The target was SdhE, an FAD assembly factor from Alphaproteobacteria, and the binder was an antibody Fv, numbered sequentially along each chain.

Target sequence: MAEDIEIRRKRLLHRSLYTGMKEVDILLGSFARRHLQTFTEVELDQYETLLESYDDPQIYAWAIGRDPVPPHLDTGVMKLLKAYKLSF

Starting Fv: VH: QVQLVQSGAEVKKPGASVKVSCKASGYTFTHYFIHWVRQAPGQGLEWMGYINPSNGDTKYAQNFQDRVTMTRDTSISTAYMELSRLRSDDTAVYYCARTYRRSELSPLGYWGQGTTVTVSS VL: DIVMSQSPSSLSASVGDRVTITCKSSQSLYNSIVDINYLAWYQQKPGKSPKLLIYWASIRVSGVPDRFSGSGSGTDFTLTISSLQPEDFATYYCQQTADGGTFGQGTKLEIK

Predicted structure:
Amino acid sequence: MAEDIEIRRKRLLHRSLYTGMKEVDILLGSFARRHLQTFTEVELDQYETLLESYDDPQIYAWAIGRDPVPPHLDTGVMKLLKAYKLSF
Amino acid sequence: QVQLVQSGAEVKKPGASVKVSCKASGYTFTHYFIHWVRQAPGQGLEWMGYINPSNGDTKYAQNFQDRVTMTRDTSISTAYMELSRLRSDDTAVYYCARTYRRSELSPLGYWGQGTTVTVSS
Amino acid sequence: DIVMSQSPSSLSASVGDRVTITCKSSQSLYNSIVDINYLAWYQQKPGKSPKLLIYWASIRVSGVPDRFSGSGSGTDFTLTISSLQPEDFATYYCQQTADGGTFGQGTKLEIK
């Protein structure tokens, strides 16, 4: 059954803040606190797919530009995440 | 489907060490924390600690800090718990468990079958 | 380490009864940033591994029957089984996940 959208946002915020890796927690936590409340369902799907499919260090390396993002992952949410790092 | 399969029962003498393995399957091993929890006969659950398989970081319960070591081998998706300087009151079933969510603060959604460790003279 | 206290230690009840089990932590489990209480409930039957029922104090794991509910915040938490079924006779544990993962001592629920 579909998860309530407010529970979904809370779950994804928690996932972003408490990965257990300090640098990832700071970047993803800050990003999620700014953006999650305004994400559409499509953006929630994109963000959740990213967070659940890949290693946290890899997500971090993509977000800060250390590694190039594969084209199939360069979604709207990924573009926001990359731009967010620059706006710090 | 997520599975955690633990190594077999062990009989040890006081003063020895035991190393229990926990082989994970059905998910990406490095994505979730592994905890170790023990249960003495007729007693409750006692949390021992966890390991983050992604980087090897650990946190141990205060009572076990001096005697427990948790490690993993990501090439075979296996976590290990080693308890040294065994005493008779370490006789217990030892469980590994994977977190329900990808988070340091998650409860334990998937459990191994348990490994009985008996410590006797 | 955060200390968890459960009560009662054991409880006899009949099929169809409403049962409550309480759990108290030595420190608040509430995280105001995410509005989450880090309290989980487990069921364990003899010879079996524990099974996660509820996390974040009140969220049922998928597949857990509606008769199980959790409530509470801060330091005081309750597991309620609204109408006991034969398969519910087991030992129940709370666990805090705010700092490590300490468990309560357990509550054994027996058939009357």
């Amino acid at each position: 059954m579909a998860e309530d959208i407010e529970i979904r946002r809370k779950r994804l915020l928690h996932r972003s803040l408490y990965t257990g890796m300090k640098e990832v927690d700071i970047l993803l936590g800050s990003f999620a606190r700014r953006h999650l409340q305004t994400f559409t369902e499509v953006e929630l799907d994109q963000y959740e797919t990213l967070l659940e499919s890949y290693d946290d260090p890899q997500i971090y390396a993509w977000a800060i530009g250390r590694d190039p993002v594969p084209p199939h992952l360069d979604t709207g949410v990924m573009k926001l995440l990359k731009a967010y790092k620059l706006s710090f | 489907q997520v599975q955690l399969v633990q190594s077999g029962a062990e009989v040890k003498k006081p003063g020895a060490s035991v190393k229990v393995s926990c082989k994970a399957s059905g998910y990406t091993f490095t994505h979730y924390f592994i905890h170790w929890v023990r249960q003495a006969p007729g007693q409750g659950l006692e949390w021992m600690g966890y390991i983050n398989p992604s980087n090897g970081d650990t946190k141990y319960a205060q009572n076990f800090q001096d005697r427990v070591t948790m490690t993993r081998d990501t090439s075979i998706s296996t976590a290990y718990m080693e308890l040294s300087r065994l005493r008779s009151d370490d006789t217990a079933v030892y469980y590994c468990a994977r977190t329900y969510r990808r988070s340091e603060l998650s409860p334990l959604g998937y459990w191994g079958q348990g490994t009985t460790v008996t410590v006797s003279s | 380490d955060i200390v968890m206290s459960q009560s009662p230690s054991s409880l006899s009840a009949s099929v169809g009864d409403r049962v409550t089990i309480t759990c108290k932590s030595s420190q608040s489990l509430y995280n105001s940033i995410v509005d989450i209480n880090y309290l989980a409930w487990y069921q364990q039957k003899p010879g079996k591994s524990p099974k996660l029922l509820i996390y974040w104090a009140s969220i049922r794991v998928s597949g857990v029957p509606d008769r199980f509910s959790g409530s509470g915040s801060g330091t005081d938490f309750t597991l309620t089984i609204s109408s006991l079924q034969p398969e519910d006779f087991a030992t129940y544990y709370c666990q805090q996940t705010a700092d490590g993962g300490t468990f309560g001592q357990g509550t054994k629920l027996e058939i009357k």

The site on SdhE comprised a basic helix bearing K10, R11, H14 and R15, the loop from Y18 to M21, and an acidic stretch from E52 to D56. Below, antibody residues are marked heavy or light, and unmarked residues belong to SdhE. Each candidate was built from and compared with the reference, the best design so far. Structures and binding effects alike were computed, not measured.

## Candidate 1

Heavy H31N replaced a histidine that touched Y54 and hydrogen-bonded to D55, while light V34I enlarged a valine lying against L13, H14 and Y18. The variant was predicted to bind less readily than the starting design. Light I34 reached K10 and L17 but left Y18, and heavy N31 made no lasting contact. Losing the hold on D55 may explain the decline.

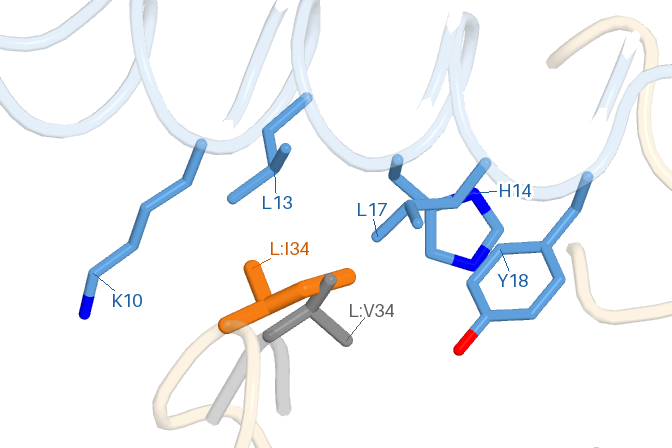
Light V34I beside K10, L13, H14, L17 and Y18, with the old side chain gray, the new one orange and target residues blue. Throughout, dashed lines are the polar contacts of just the one model drawn; the text counts only contacts that most of the models share.

## Candidate 2

Heavy L105N and light Y38T changed two neighbors of H14: the leucine also touched Y18, and the tyrosine hydrogen-bonded to H14. Predicted recognition was far poorer. No reliable pose emerged, so it is only an inference that the two small polar groups covered H14 badly.

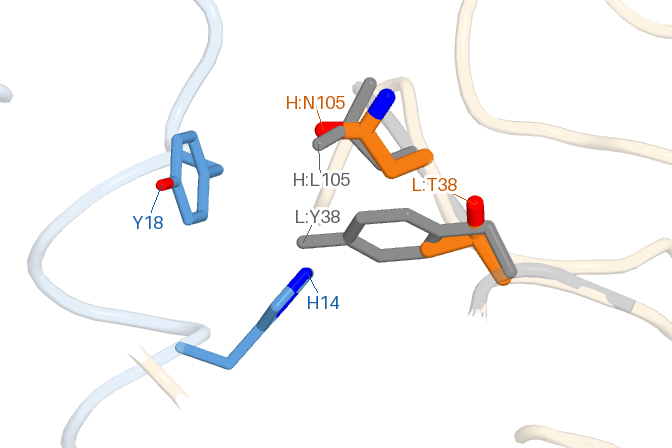
Heavy L105N and light Y38T, overlaid on the reference pose near H14 and Y18.

## Candidate 3

Heavy S103R and light N31I each replaced a hydrogen-bond partner of Y18, the serine engaging its backbone. With both introduced, modelled binding declined sharply. The antibody could not be placed with confidence, leaving crowding and lost hydrogen bonds as possible causes.

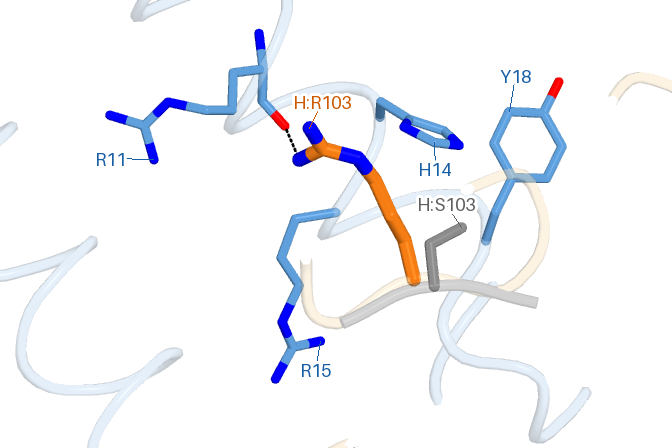
Heavy S103R with R11, H14, R15 and Y18.

## Candidate 4

Light N31W replaced the asparagine bonded to Y18, and light I36L reshaped a side chain resting on K10 and H14. Computed binding was much weaker. The pose was again uncertain, though tryptophan may have been too bulky for this polar spot.

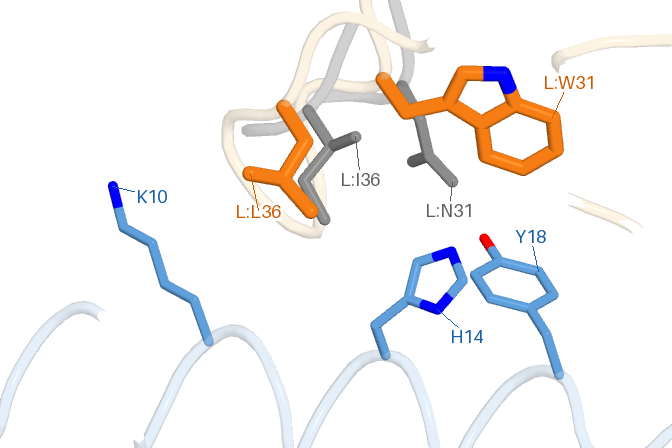
Light N31W and I36L near K10, H14 and Y18.

## Candidate 5

Heavy N55T altered a contact with M21, and light V34L replaced the valine against L13, H14 and Y18. The predicted interface was about as good as the reference's, so the starting design stayed. Light L34 traded Y18 for packing and a backbone hydrogen bond to K10, while heavy T55 left M21 and heavy E104 loosened from the target loop. Gains and losses may have cancelled.

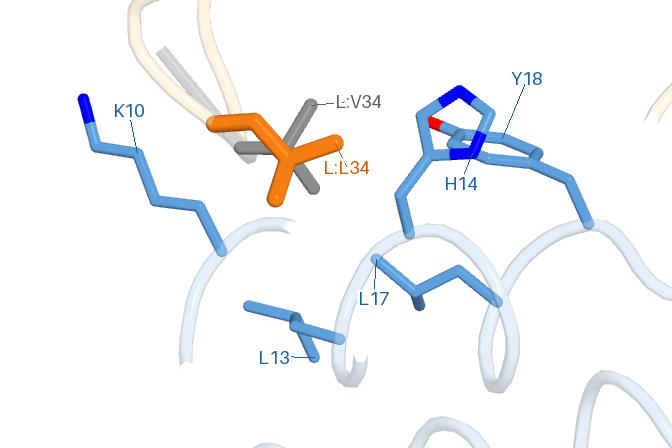
Light V34L among K10, L13, H14, L17 and Y18.

## Candidate 6

Heavy R101E reversed a positive charge lying against R11, and light V34I extended the valine touching L13, H14 and Y18. This variant was predicted to associate more readily and became the reference. Heavy E101 still touched R11, and light I34 added K10 and L17. Relief of charge repulsion was a plausible cause, although the pair alone could not establish that.

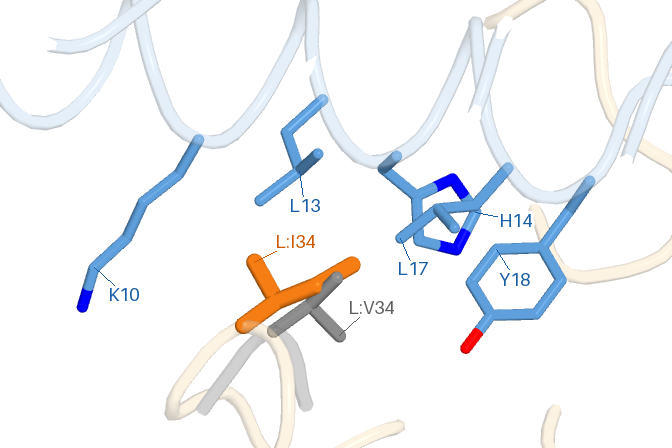
Light V34I with K10, L13, H14, L17 and Y18.

## Candidate 7

Light I34V shortened the isoleucine spanning K10, L13, H14, L17 and Y18. Predicted recognition was about equal, and the reference kept isoleucine. Valine touched only L13 and H14, while contacts with D55, M21 and K10 returned elsewhere. Because this reversion separated the previous pair, it pointed to heavy R101E as the main source of that gain.

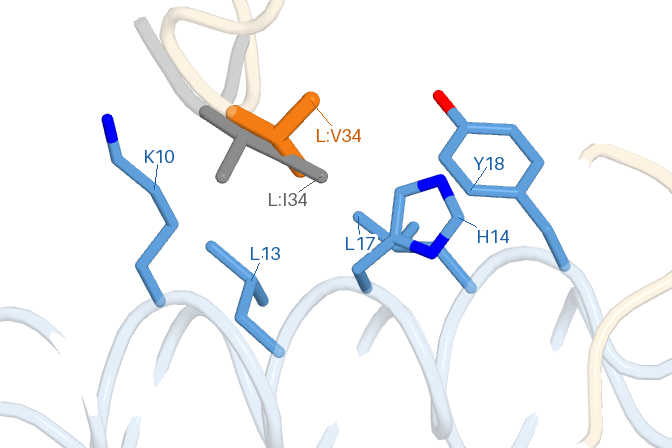
Light I34V beside K10, L13, H14, L17 and Y18.

## Candidate 8

Heavy R102L removed an arginine that lay against R15, formed a salt bridge with D56 and hydrogen-bonded to the backbone of L51, E52 and Y54. Light I33Q replaced a residue grazing L13, L17, Y18 and R33. With these introduced, predicted binding fell steeply. Heavy L102 kept only R15, and light Q33 merely brushed R33. Leucine offers neither charge nor side-chain hydrogen bonds, which probably mattered, though the glutamine may have contributed.

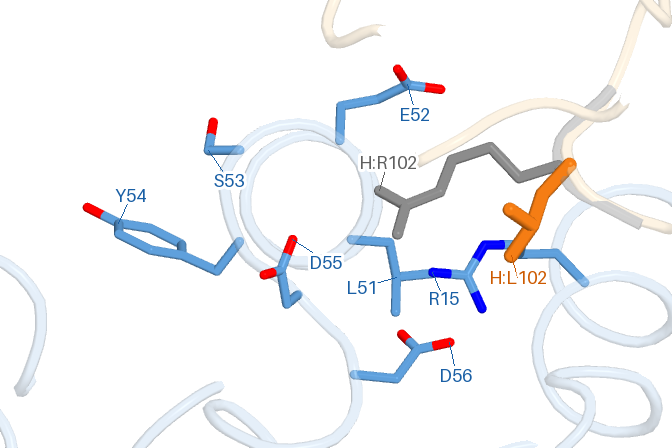
Heavy R102L with R15 and the stretch from L51 to D56.

## Candidate 9

Heavy E101Q neutralized the glutamate beside R11, and heavy R102W replaced the arginine bonded to D56 and the nearby backbone. Modelled binding was far weaker. Heavy Q101 still touched R11, and heavy W102 lay against R15, Y18 and T19. Both pairs lacking the arginine had now fared badly, suggesting that packing could not replace its polar network.

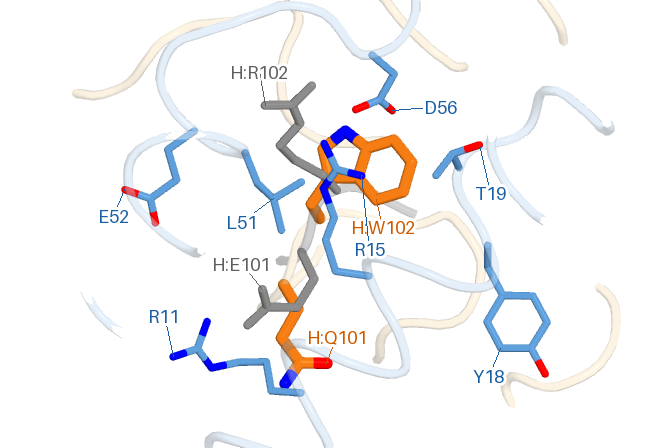
Heavy E101Q and R102W near R11, R15, Y18, T19 and D56.

## Candidate 10

Heavy Y32S and light I36F changed residues with only glancing contacts, the former with E52 and the latter with K10 and H14. The computed interface was much worse. Heavy S32 had no stable partner, light F36 pressed on K10, and light I34 lost packing with K10, L17 and Y18. The phenyl ring may have disturbed its loop, or the tyrosine may have given structural support.

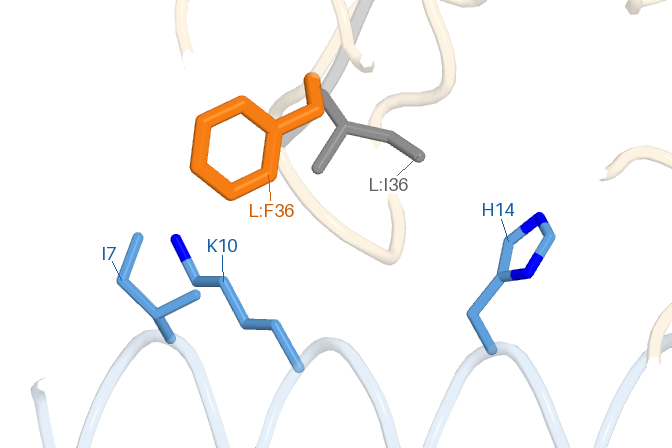
Light I36F beside I7, K10 and H14.

## Candidate 11

Heavy S54L replaced a serine with no lasting target contact, and light N31D changed the asparagine bonded to Y18. The variant was predicted to bind more readily, and both substitutions were carried forward. Heavy L54 nestled against M21, D55 and P57, while light D31 preserved the hydrogen bond. Burying nonpolar surface probably helped, but so might an extra negative charge near the basic helix.

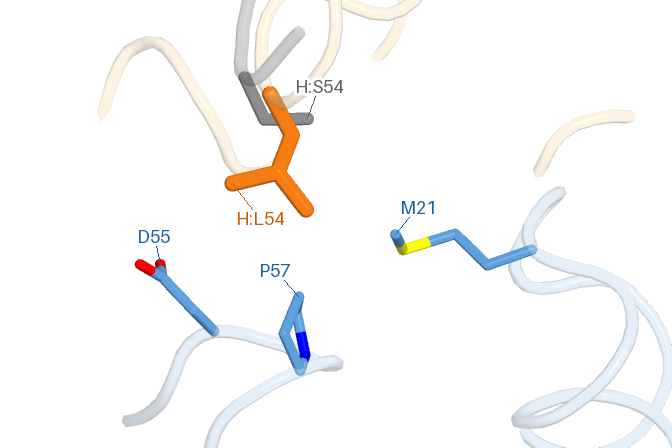
Heavy S54L with M21, D55 and P57.

## Candidate 12

Light Y38L replaced a ring that rested on H14. Predicted recognition improved, making this the new reference. Leucine only skimmed H14, heavy H31 lost packing with D55, and heavy S103 lost its bond to the Y18 backbone. These contacts did not explain the gain.

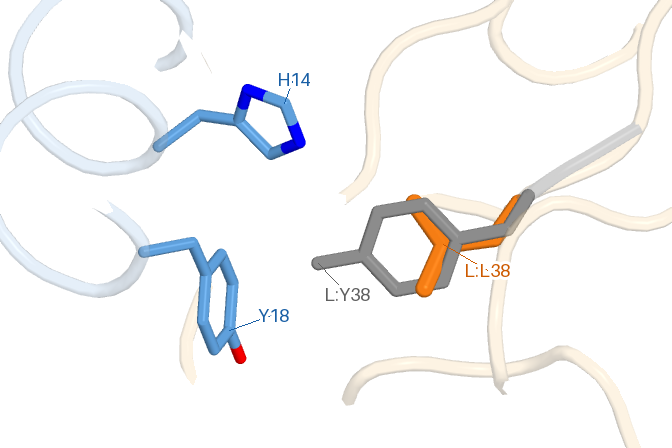
Light Y38L near H14 and Y18.

## Candidate 13

Light I36N put a polar amide where isoleucine had lightly touched K10 and H14. Once it was introduced, modelled binding declined. Asparagine grazed only K10, and light I34 lost K10, L17 and Y18. As with phenylalanine, the effect spread to a neighbor, suggesting that light I36 helped shape the loop.

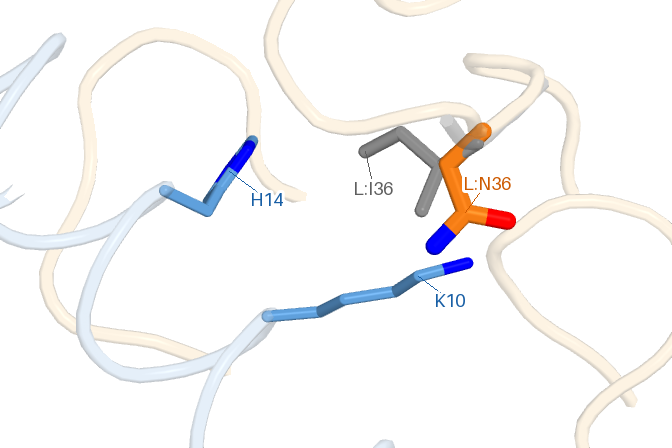
Light I36N beside K10 and H14.

## Candidate 14

Heavy F33Y added a hydroxyl to a ring brushing T19 and G20. Heavy E104Y replaced a glutamate that touched G20, lay near the like-charged D25 and shared a backbone hydrogen bond with Y18. Predicted binding was about the same, and neither was kept. Heavy Y33 bonded to the T19 backbone, while heavy Y104 retained the backbone bond and covered Y18 to G20. The cost of burying polar groups may have offset these added contacts.

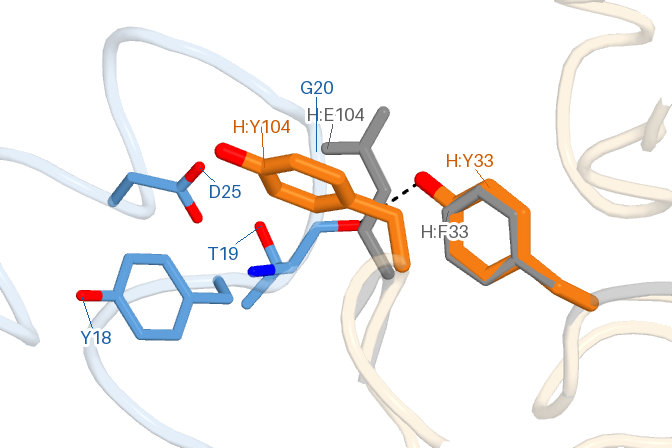
Heavy F33Y and E104Y with Y18, T19, G20 and D25.

## Candidate 15

Heavy S103T added a methyl group to a serine that now hydrogen-bonded to H14. The modelled interface roughly matched that of the reference, which was retained. Threonine lay against H14, R15 and Y18 without that bond, apparently an even trade.

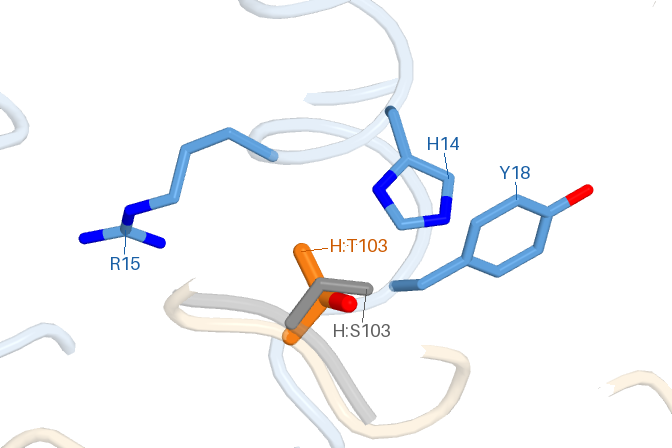
Heavy S103T among H14, R15 and Y18.

## Candidate 16

Heavy L105K replaced a leucine on Y18, and light I34V trimmed the isoleucine contacting K10, L13, H14, L17 and Y18. The variant was predicted to bind about as readily, and the reference stood. Valine gave up L17 and Y18, whereas lysine still touched Y18, its long hydrocarbon stem probably standing in for leucine.

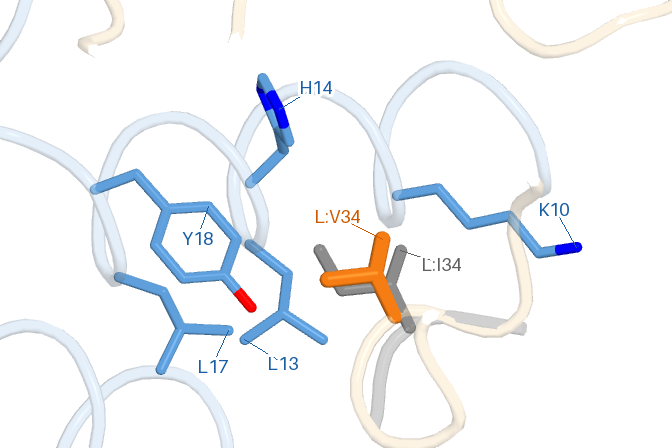
Light I34V with K10, L13, H14, L17 and Y18.

## The final design

Candidate 12 was the best overall, with predicted binding far better than the start's. It carried heavy S54L and R101E together with light N31D, V34I and Y38L.

Final Fv: VH: QVQLVQSGAEVKKPGASVKVSCKASGYTFTHYFIHWVRQAPGQGLEWMGYINPLNGDTKYAQNFQDRVTMTRDTSISTAYMELSRLRSDDTAVYYCARTYERSELSPLGYWGQGTTVTVSS VL: DIVMSQSPSSLSASVGDRVTITCKSSQSLYDSIIDINLLAWYQQKPGKSPKLLIYWASIRVSGVPDRFSGSGSGTDFTLTISSLQPEDFATYYCQQTADGGTFGQGTKLEIK

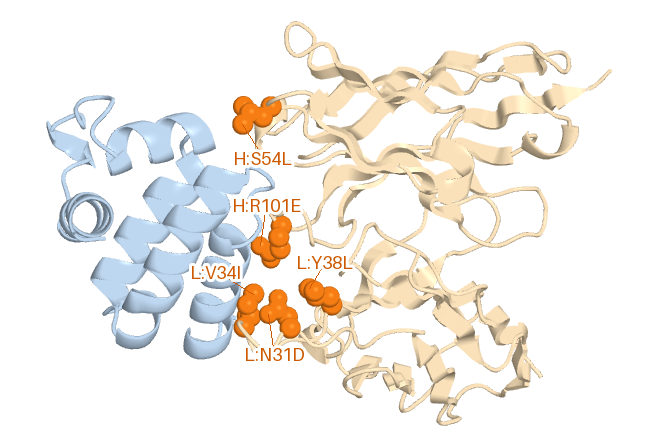
The final complex, with SdhE pale blue, the antibody pale orange and side chains that differ from the start as orange spheres.

## What SdhE favored

The predictions favored arginine at heavy 102, reaching D56 and the adjacent backbone, but glutamate over arginine at heavy 101, facing R11. Neighboring positions thus suited opposite charges. Leucine at heavy 54, against M21 and P57, was favored jointly with aspartate at light 31, a small hydrogen-bond partner for Y18. Heavy H31 bonded to D55, while light D35 and W56, never varied, held the basic helix.

Along that helix, the models preferred moderate aliphatic side chains: leucine at light 38, isoleucine at light 36, and either isoleucine or valine at light 34. Heavy 103 accepted serine or threonine, and in paired substitutions heavy 104 tolerated tyrosine and heavy 105 lysine.

The predictions argued against asparagine at light 36 and, from paired substitutions only, against replacing heavy R102 or H31, placing large nonpolar groups at light 31, or using arginine at heavy 103 or small polar residues at heavy 105 and light 38. Extra contacts alone did not ensure better predicted binding.